The target is a bacterial metal-sulfur cluster assembly factor.

Target sequence: MRMRRDLKNIDDPIIKDILDLLIPIQDPELGLSIVDLGLVYDIRYDLDKKELEIDVTLTTPYCPWGDAMLNQIEEAVKGYKGFQKVSVNVVWDPPYNPMEMAEDYIKEMIGLY

Starting binder sequence: DLERELLERHEARREFLQRSFKEIVEIREFLKRAEERGEEDAEETRRARRELRELREEFLFNYIESRRRIDEALAELQ

A model of the two together, with the target as the first chain:
């Protein structure tokens, strides 16, 4: 079953490097990092096949900026460790919840704590 | 035209969220500086705290409402 993983607490240098590459990418609605917002749900890779798969969610369906954001994600990780096939998937389960998924500084700013 | 209406709705939501977030940030900076100067009890500082609370509640209500609309739109695609 594919789920949202707590990627920042996974001790995997490849996942950490990929998250660092994605940090500058901004959510089109708030202009905050998609990593800090918790929108990156999973990162899966196969070094032998040179395949990378990234699951992200969007804060609104049919976002008119969603395709551009997905392309930014693909471009940011393109060529890292020689990956040749990069797939960026939009996923909706679990539903995005900033109270559980966003970084503390975002929660403090908007009053979630 | 459904596509145009959806785009307009998304743009209005984005403008609201970004404006509200900017205001929240500005009031928090004001309150931080007031605390540093020992002005926590000044009338304008108390007023700013009330404004921040109200703005956060409005932001969260609209963010949650937009979330509900997202869930409804996804259900309609099934």
């Amino acid at each position: 079953m594919r789920m949202r993983r707590d990627l920042k607490n996974i001790d995997d240098p490849i996942i950490k490097d990929i998250l660092d590459l994605l940090i500058p990418i901004q959510d089109p609605e708030l202009g905050l990092s998609i990593v800090d917002l918790g929108l990156v749900y999973d990162i899966r890779y196969d070094l032998d096949k040179k395949e990378l798969e990234i699951d992200v969610t969007l804060t609104t369906p049919y976002c008119p900026w969603g395709d551009a954001m997905l392309n930014q994600i693909e471009e940011a990780v393109k060529g890292y460790k020689g990956f040749q096939k990069v797939s960026v998937n939009v996923v909706w389960d679990p539903p995005y919840n900033p109270m559980e998924m966003a970084e503390d500084y975002i929660k403090e700013m908007i009053g979630l704590y | 035209d459904l596509e145009r209406e959806l785009l307009e709705r998304h743009e209005a939501r984005r403008e609201f969220l970004q404006r509200s977030f900017k205001e929240i940030v500005e009031i928090r900076e004001f309150l931080k500086r007031a605390e540093e100067r020992g002005e926590e009890d000044a009338e304008e500082t108390r007023r700013a705290r009330r404004e921040l609370r109200e703005l956060r509640e409005e932001f969260l209500f609209n963010y949650i409402e937009s979330r509900r609309r997202i869930d409804e739109a996804l259900a309609e695609l099934q």

All structures and binding effects here are model predictions, so experiments might show something different.

## Trial 1: E11I and R67V

With E11I and R67V, predicted affinity falls, and the starting design remains the parent sequence. Binder Glu11, on helix 1, lies against target Trp65, while Arg67, on helix 2, has no consistent partner. The variant cannot be placed reliably on the target, so its contacts offer no explanation. Both new side chains are beta-branched, which may make the helices less stable.

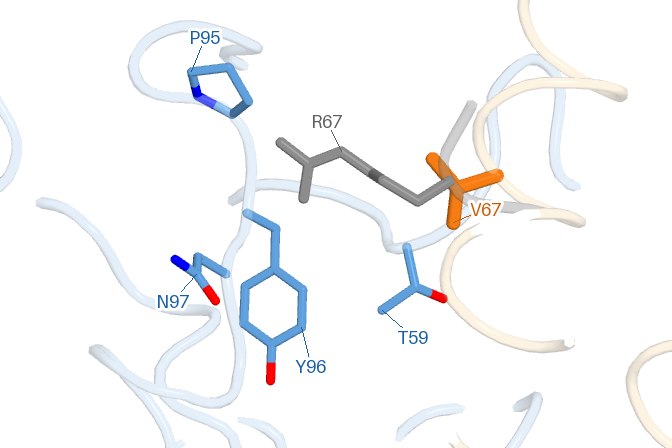
R67V is overlaid on the parent's pose, with the old side chain gray, the new one orange, and target Thr59, Pro95, Tyr96 and Asn97 blue. Only one of the repeated predictions is pictured each time, with dashes for its possible hydrogen bonds; the text follows the consensus of the predictions, so the two can differ.

## Trial 2: F21L and Y63F

The pair F21L and Y63F is predicted to be helpful, and both substitutions enter the parent sequence. On helix 1, Phe21 contacts target Leu32, Met109 and Ile110, whereas Leu21 meets Leu30 and Met109. On helix 2, Tyr63 only grazes target Thr59, Tyr96 and Pro98, but Phe63 settles against Leu30 and Thr59. Binder Arg67 also reaches target Pro61. Closer hydrophobic packing around target Leu30 may explain the gain, though neither substitution can be credited alone.

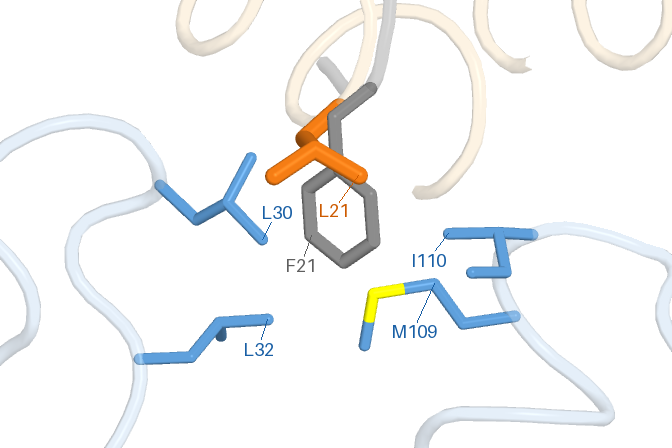
F21L is shown with target Leu30, Leu32, Met109 and Ile110.

## Trial 3: H10S and I24Q

Together, H10S and I24Q leave predicted affinity about level, and neither is kept. Binder His10 contacts target Pro64 and Trp65; the smaller serine adds Tyr62, and binder Leu6, Arg13 and Leu74 gain contacts along the same loop. Gln24 trades isoleucine's packing against target Met109 for a hydrogen bond to its backbone, while binder Arg56 loses interactions with target Glu108, Met109 and Ile110. Gains at one end of the interface may cancel losses at the other.

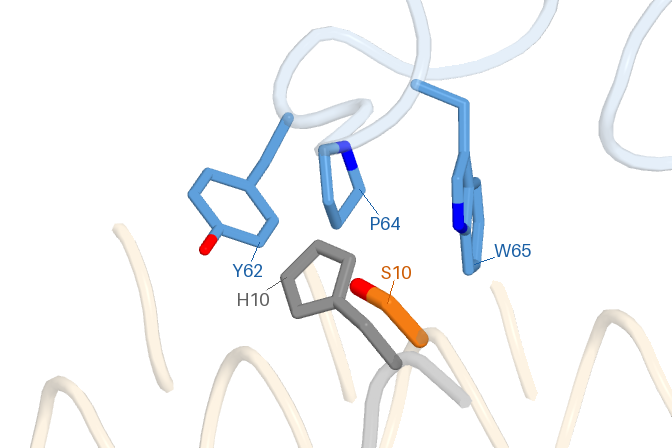
H10S appears beside target Tyr62, Pro64 and Trp65.

## Trial 4: V25P and I64F

Predicted affinity falls with V25P and I64F, so the parent sequence stands. Neither original residue has a steady contact in the parent. The new Pro25 brushes target Met109 and Phe64 reaches target Pro98, but binder Arg56 loses its salt bridge to target Glu108 and its hydrogen bond to Met109. Proline inside helix 1 may distort the binder enough to outweigh the added aromatic contact.

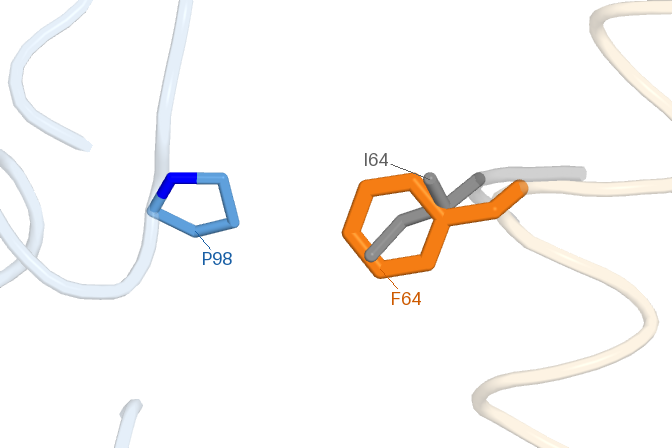
I64F is drawn with target Pro98.

## Trial 5: I24Q and R67N

Combining I24Q with R67N is predicted to be very harmful, and the pair is dropped. Binder Arg67 rests against target Pro61; asparagine keeps that contact and adds hydrogen bonds to Thr60 and the Thr59 backbone. Gln24, however, largely gives up isoleucine's contact with target Met109, and binder Arg28 and Arg56 both lose their salt bridges to target Glu108. The new hydrogen bonds apparently cannot repay the lost packing and charge pairing.

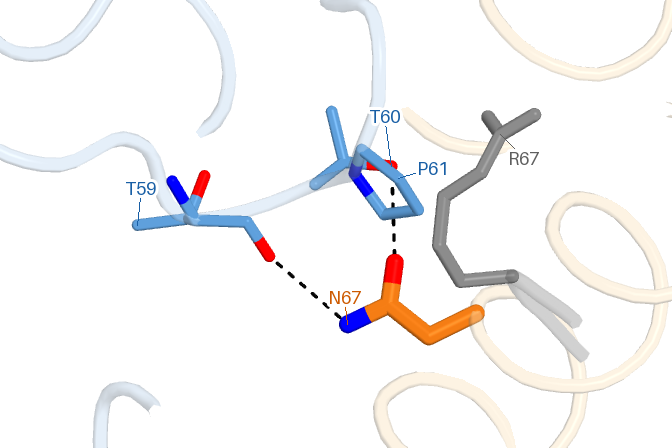
R67N is shown with target Thr59, Thr60 and Pro61.

## Trial 6: R14E and R67M

With R14E and R67M, predicted affinity falls sharply, leaving the parent sequence unchanged. In the parent, Arg14 donates a hydrogen bond to the backbone of target Pro28 and leans on Trp65, while Arg67 touches target Pro61. The variant has no dependable binding geometry. Glutamate cannot donate that bond and might be repelled by nearby target Glu29, although the methionine could also contribute.

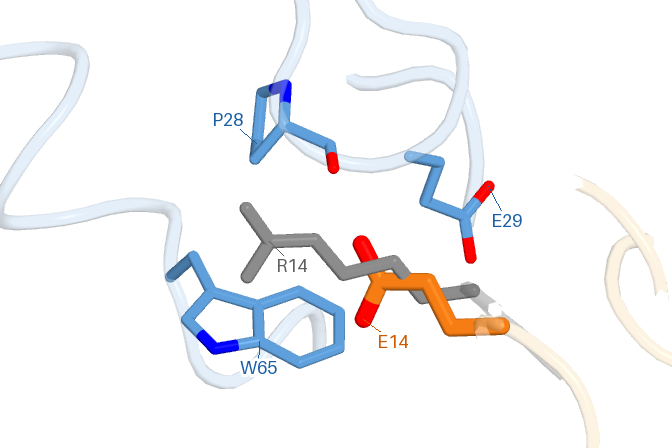
R14E is overlaid on the parent's pose, with target Pro28, Glu29 and Trp65.

## Trial 7: R14Q and F63L

R14Q with F63L is predicted to be harmful and is not retained. Binder Gln14 preserves arginine's hydrogen bond to target Pro28 and its contact with Trp65. Leu63 loses the phenylalanine's contacts with target Leu30 and Thr59 and merely skims Pro98, and binder Gln18 also leaves Leu30. Thinner packing around that target leucine is a plausible cause, though removing the charge at position 14 may matter too.

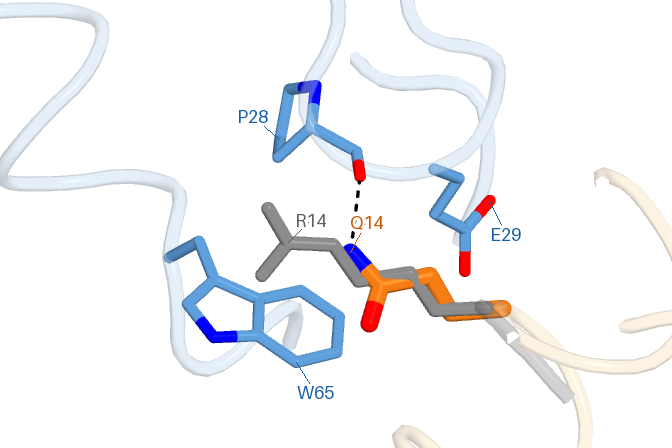
R14Q appears with target Pro28, Glu29 and Trp65.

## Trial 8: L21F and D71E

Predicted affinity falls when L21F accompanies D71E, and the parent sequence stays. Phenylalanine at binder position 21 regains target Leu32 and Ile110 but gives up Leu30. Meanwhile, binder Leu60 loses target Ile110 and binder Phe63 loses target Thr59. On helix 2, Glu71 touches target Pro61 just as aspartate does. The contacts suggest that the larger ring disturbs the fit of its neighbours.

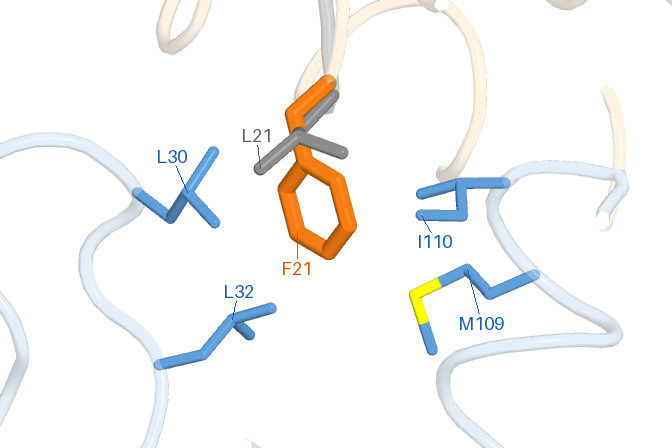
L21F is drawn among target Leu30, Leu32, Met109 and Ile110.

## Trial 9: H10S and D71E

With H10S and D71E, predicted affinity rises sharply, and this variant becomes the parent sequence. Binder Ser10 again adds target Tyr62 to histidine's contacts with Pro64 and Trp65, while Glu71 stays against target Pro61. Binder Leu6, Arg13 and Leu74 gain target Tyr62, Thr60 and Pro61, respectively, although Leu74 leaves Tyr62.

The small serine probably lets this target loop nestle closer. Neither substitution is tested alone, so they may cooperate, or their earlier partners, I24Q and L21F, may have hidden a benefit.

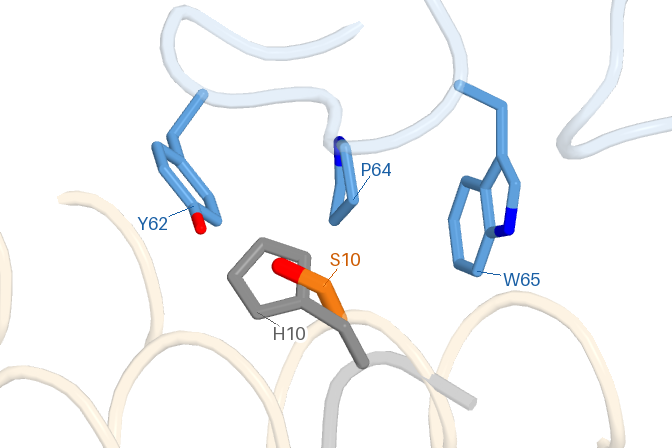
H10S is shown with target Tyr62, Pro64 and Trp65.

## Trial 10: R56P and L74M

The substitutions R56P and L74M are predicted to be very harmful together and are discarded. Binder Arg56 forms a salt bridge with target Glu108, hydrogen-bonds to Tyr113 and the backbones of Glu108 and Met109, and lies along Ile110 and Gly111. Proline retains only the Ile110 contact and may also bend helix 2. Met74 keeps leucine's contact with target Pro61 and adds Tyr62, so the lost arginine network seems the likelier cause.

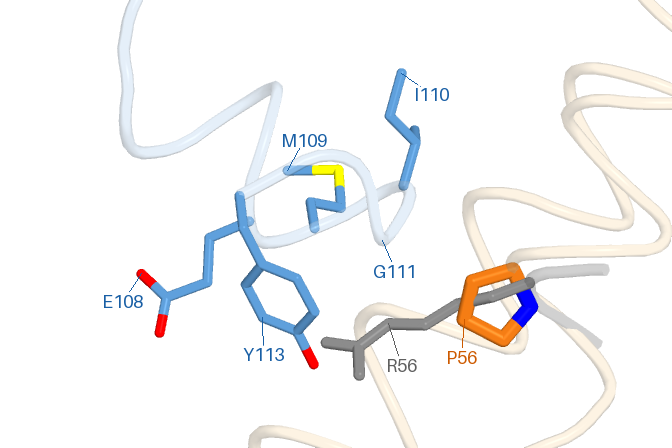
R56P appears with target Glu108, Met109, Ile110, Gly111 and Tyr113.

## Trial 11: I24Q and R67N

When I24Q and R67N are applied to the current parent sequence, predicted affinity falls steeply, and neither carries forward. Binder Arg67 now contacts target Thr60, and asparagine again supplies hydrogen bonds to Thr59 and Thr60. Gln24 again keeps little of isoleucine's hold on target Met109, and binder Arg56 loses its salt bridge. As in trial 5, extra polar contacts appear to be a poor exchange.

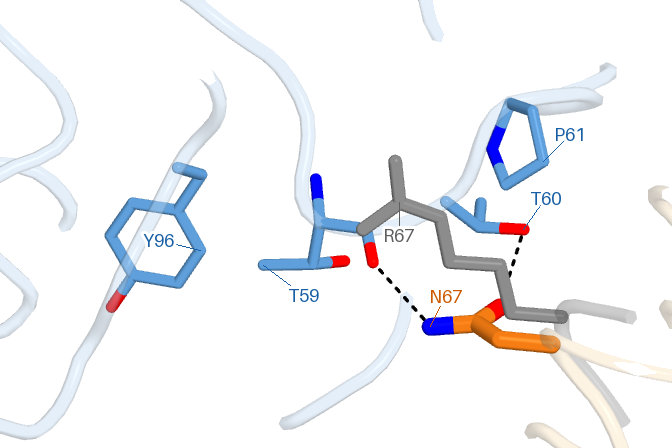
R67N is drawn with target Thr59, Thr60, Pro61 and Tyr96.

## Trial 12: L21Q and F59V

L21Q plus F59V is predicted to be strongly harmful, so the parent sequence is retained. Binder Leu21 now sits against target Leu30, Leu32 and Met109, and binder Phe59 covers target Leu30 and Ile110. No trustworthy bound arrangement emerges for the variant. Making one side chain polar and shrinking the other probably undermines the hydrophobic centre of the interface from both helices.

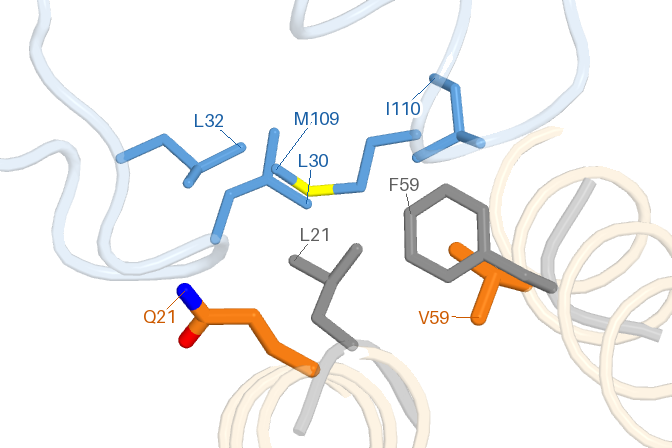
L21Q and F59V are overlaid on the parent's pose, with target Leu30, Leu32, Met109 and Ile110.

## Trial 13: F63V and I70M

Under F63V and I70M, predicted affinity falls a long way, and the pair is set aside. Binder Val63 contacts target Tyr96 and Pro98 in place of Leu30 and Thr59. Met70 engages target Pro61 and Tyr62, where isoleucine only brushes Thr60 and Tyr62. As with F63L, binder Gln18 also loses target Leu30, suggesting that contacts elsewhere do not replace packing around this leucine.

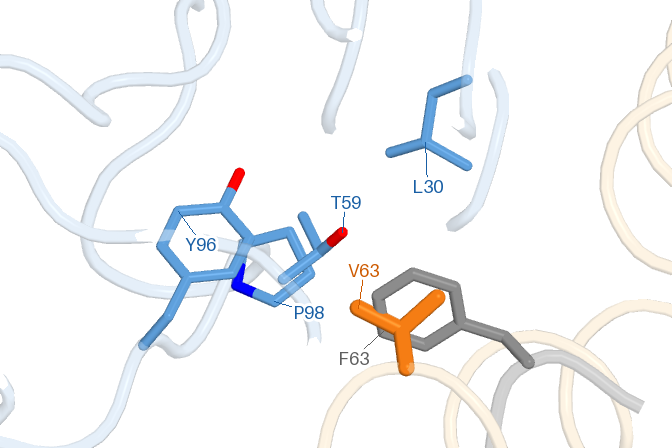
F63V is shown with target Leu30, Thr59, Tyr96 and Pro98.

## Trial 14: L21F and R56Q

Pairing L21F with R56Q is predicted to be harmful, and the parent sequence holds. Binder Phe21 again exchanges target Leu30 for Ile110. Gln56 keeps arginine's hydrogen bond to target Met109 and its contacts with Ile110 and Gly111, but loses Glu108 and Tyr113. That partial network may explain why the loss is milder than in the Pro56 variant, although the accompanying substitutions differ.

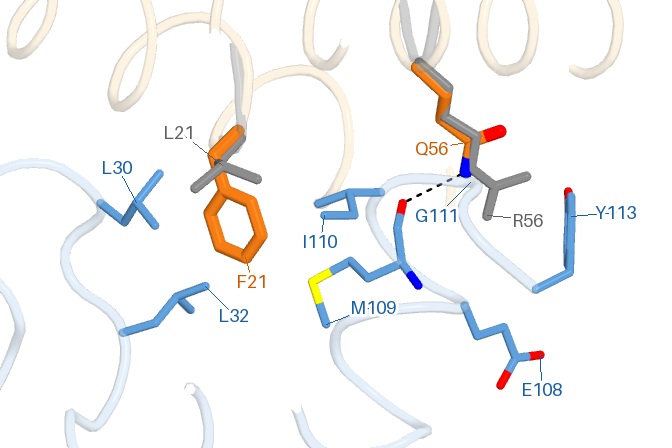
R56Q and L21F appear with target Leu30, Leu32, Glu108 through Gly111, and Tyr113.

## Trial 15: L6V and S10D

Predicted affinity falls sharply with L6V and S10D, and neither is adopted. Shortening binder Leu6 to valine removes its contact with target Tyr62. Asp10 loses serine's contacts with target Tyr62, Pro64 and Trp65 and only just reaches Thr60, while binder Glu11 comes away from Trp65. A carboxylate is probably costly to bury against these rings, and valine's shorter reach may add to the loss.

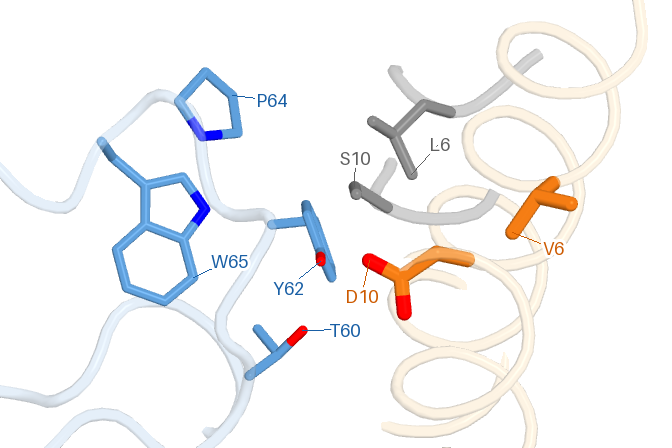
S10D and L6V are drawn with target Thr60, Tyr62, Pro64 and Trp65.

## Trial 16: V25Y and F63S

V25Y together with F63S is predicted to be very harmful and goes no further. In the parent sequence, Val25 touches target Met109, and Phe63 meets target Leu30 and Thr59. Neither replacement holds a steady contact, and binder Leu21 also loses target Met109. Serine is probably too small and polar to replace the ring, while tyrosine may be too bulky for valine's place.

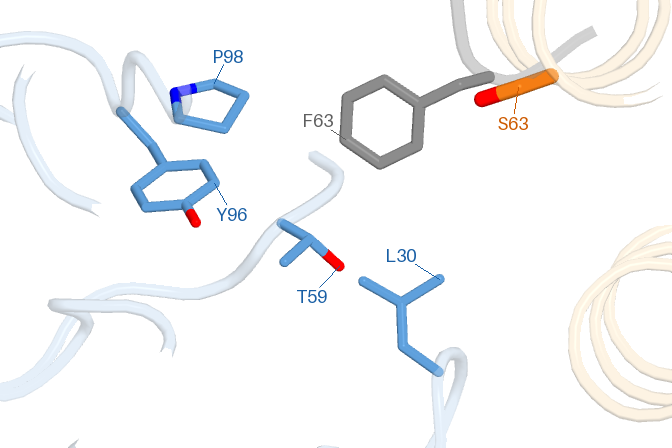
F63S appears with target Leu30, Thr59, Tyr96 and Pro98.

## Trial 17: R13L and L74W

With R13L and L74W, predicted affinity falls heavily, and the parent sequence is kept. Binder Arg13 forms a salt bridge with target Glu29, hydrogen-bonds to Thr59 and touches Thr60, while binder Leu74 rests on target Pro61. The variant's placement is too uncertain to interpret. Leucine cannot supply arginine's polar interactions, and tryptophan might crowd the target loop.

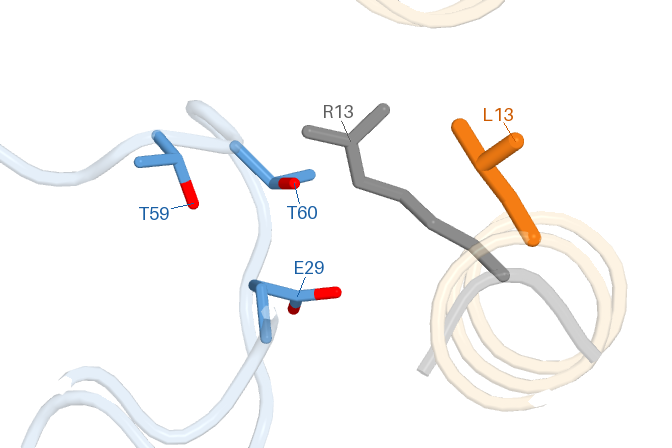
R13L is overlaid on the parent's pose, with target Glu29, Thr59 and Thr60.

## Trial 18: R13N and L21M

The combination of R13N and L21M is predicted to be strongly harmful and is rejected. Binder Asn13, short and neutral, keeps none of arginine's contacts, and binder Arg14 and Gln18 also lose contacts with target Glu29. Met21 retains target Leu32 and Met109 but not Leu30. Both substitutions may therefore loosen the hold on the same target loop.

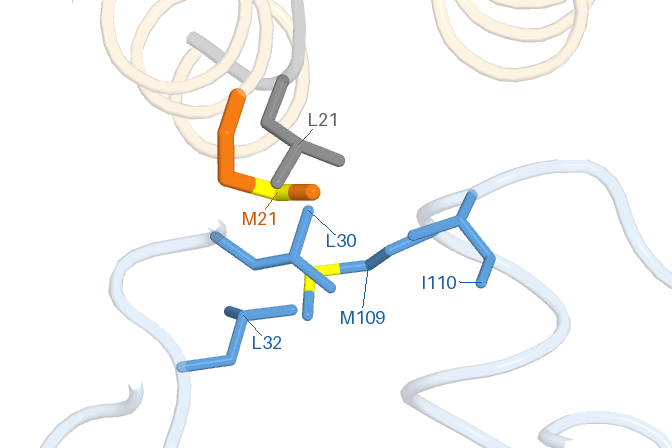
L21M is shown among target Leu30, Leu32, Met109 and Ile110.

## What the predictions favor

The best design comes from trial 9 and carries H10S, F21L, Y63F and D71E. Its predicted affinity is far above that of the start, and its interface is modelled with confidence.

Final binder sequence: DLERELLERSEARREFLQRSLKEIVEIREFLKRAEERGEEDAEETRRARRELRELREEFLFNFIESRRRIEEALAELQ

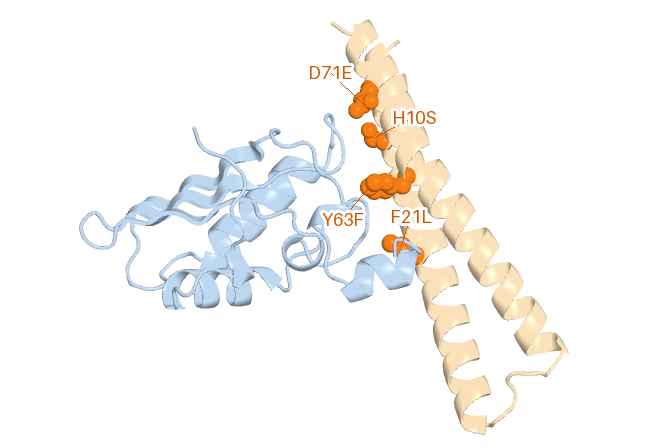
The final complex shows the target in pale blue and the binder in pale orange, with substituted side chains as orange spheres.

The predictions favor a hydrophobic centre over target Leu30, Leu32, Met109 and Ile110, supplied by binder Leu17, Leu21, Ile24, Val25, Phe59, Leu60 and Phe63. Leucine at 21 and phenylalanine at 63 appear to fit best, both reaching target Leu30. Against the target loop from Pro61 to Trp65, the favored arrangement is a small, neutral serine at binder position 10, supported by Leu6, Glu71 and Leu74.

Around that centre, long polar side chains are favored: binder Arg13 for target Glu29, Arg14 and Gln18 for the target backbone around Pro28, and Arg28 and Arg56 for target Glu108. Because all substitutions come in pairs, individual preferences remain inferences. The predictions argue against proline within the helices, acidic residues at binder positions 10 and 14, smaller side chains at 59 and 63, and new hydrogen bonds that come at the cost of existing packing and salt bridges.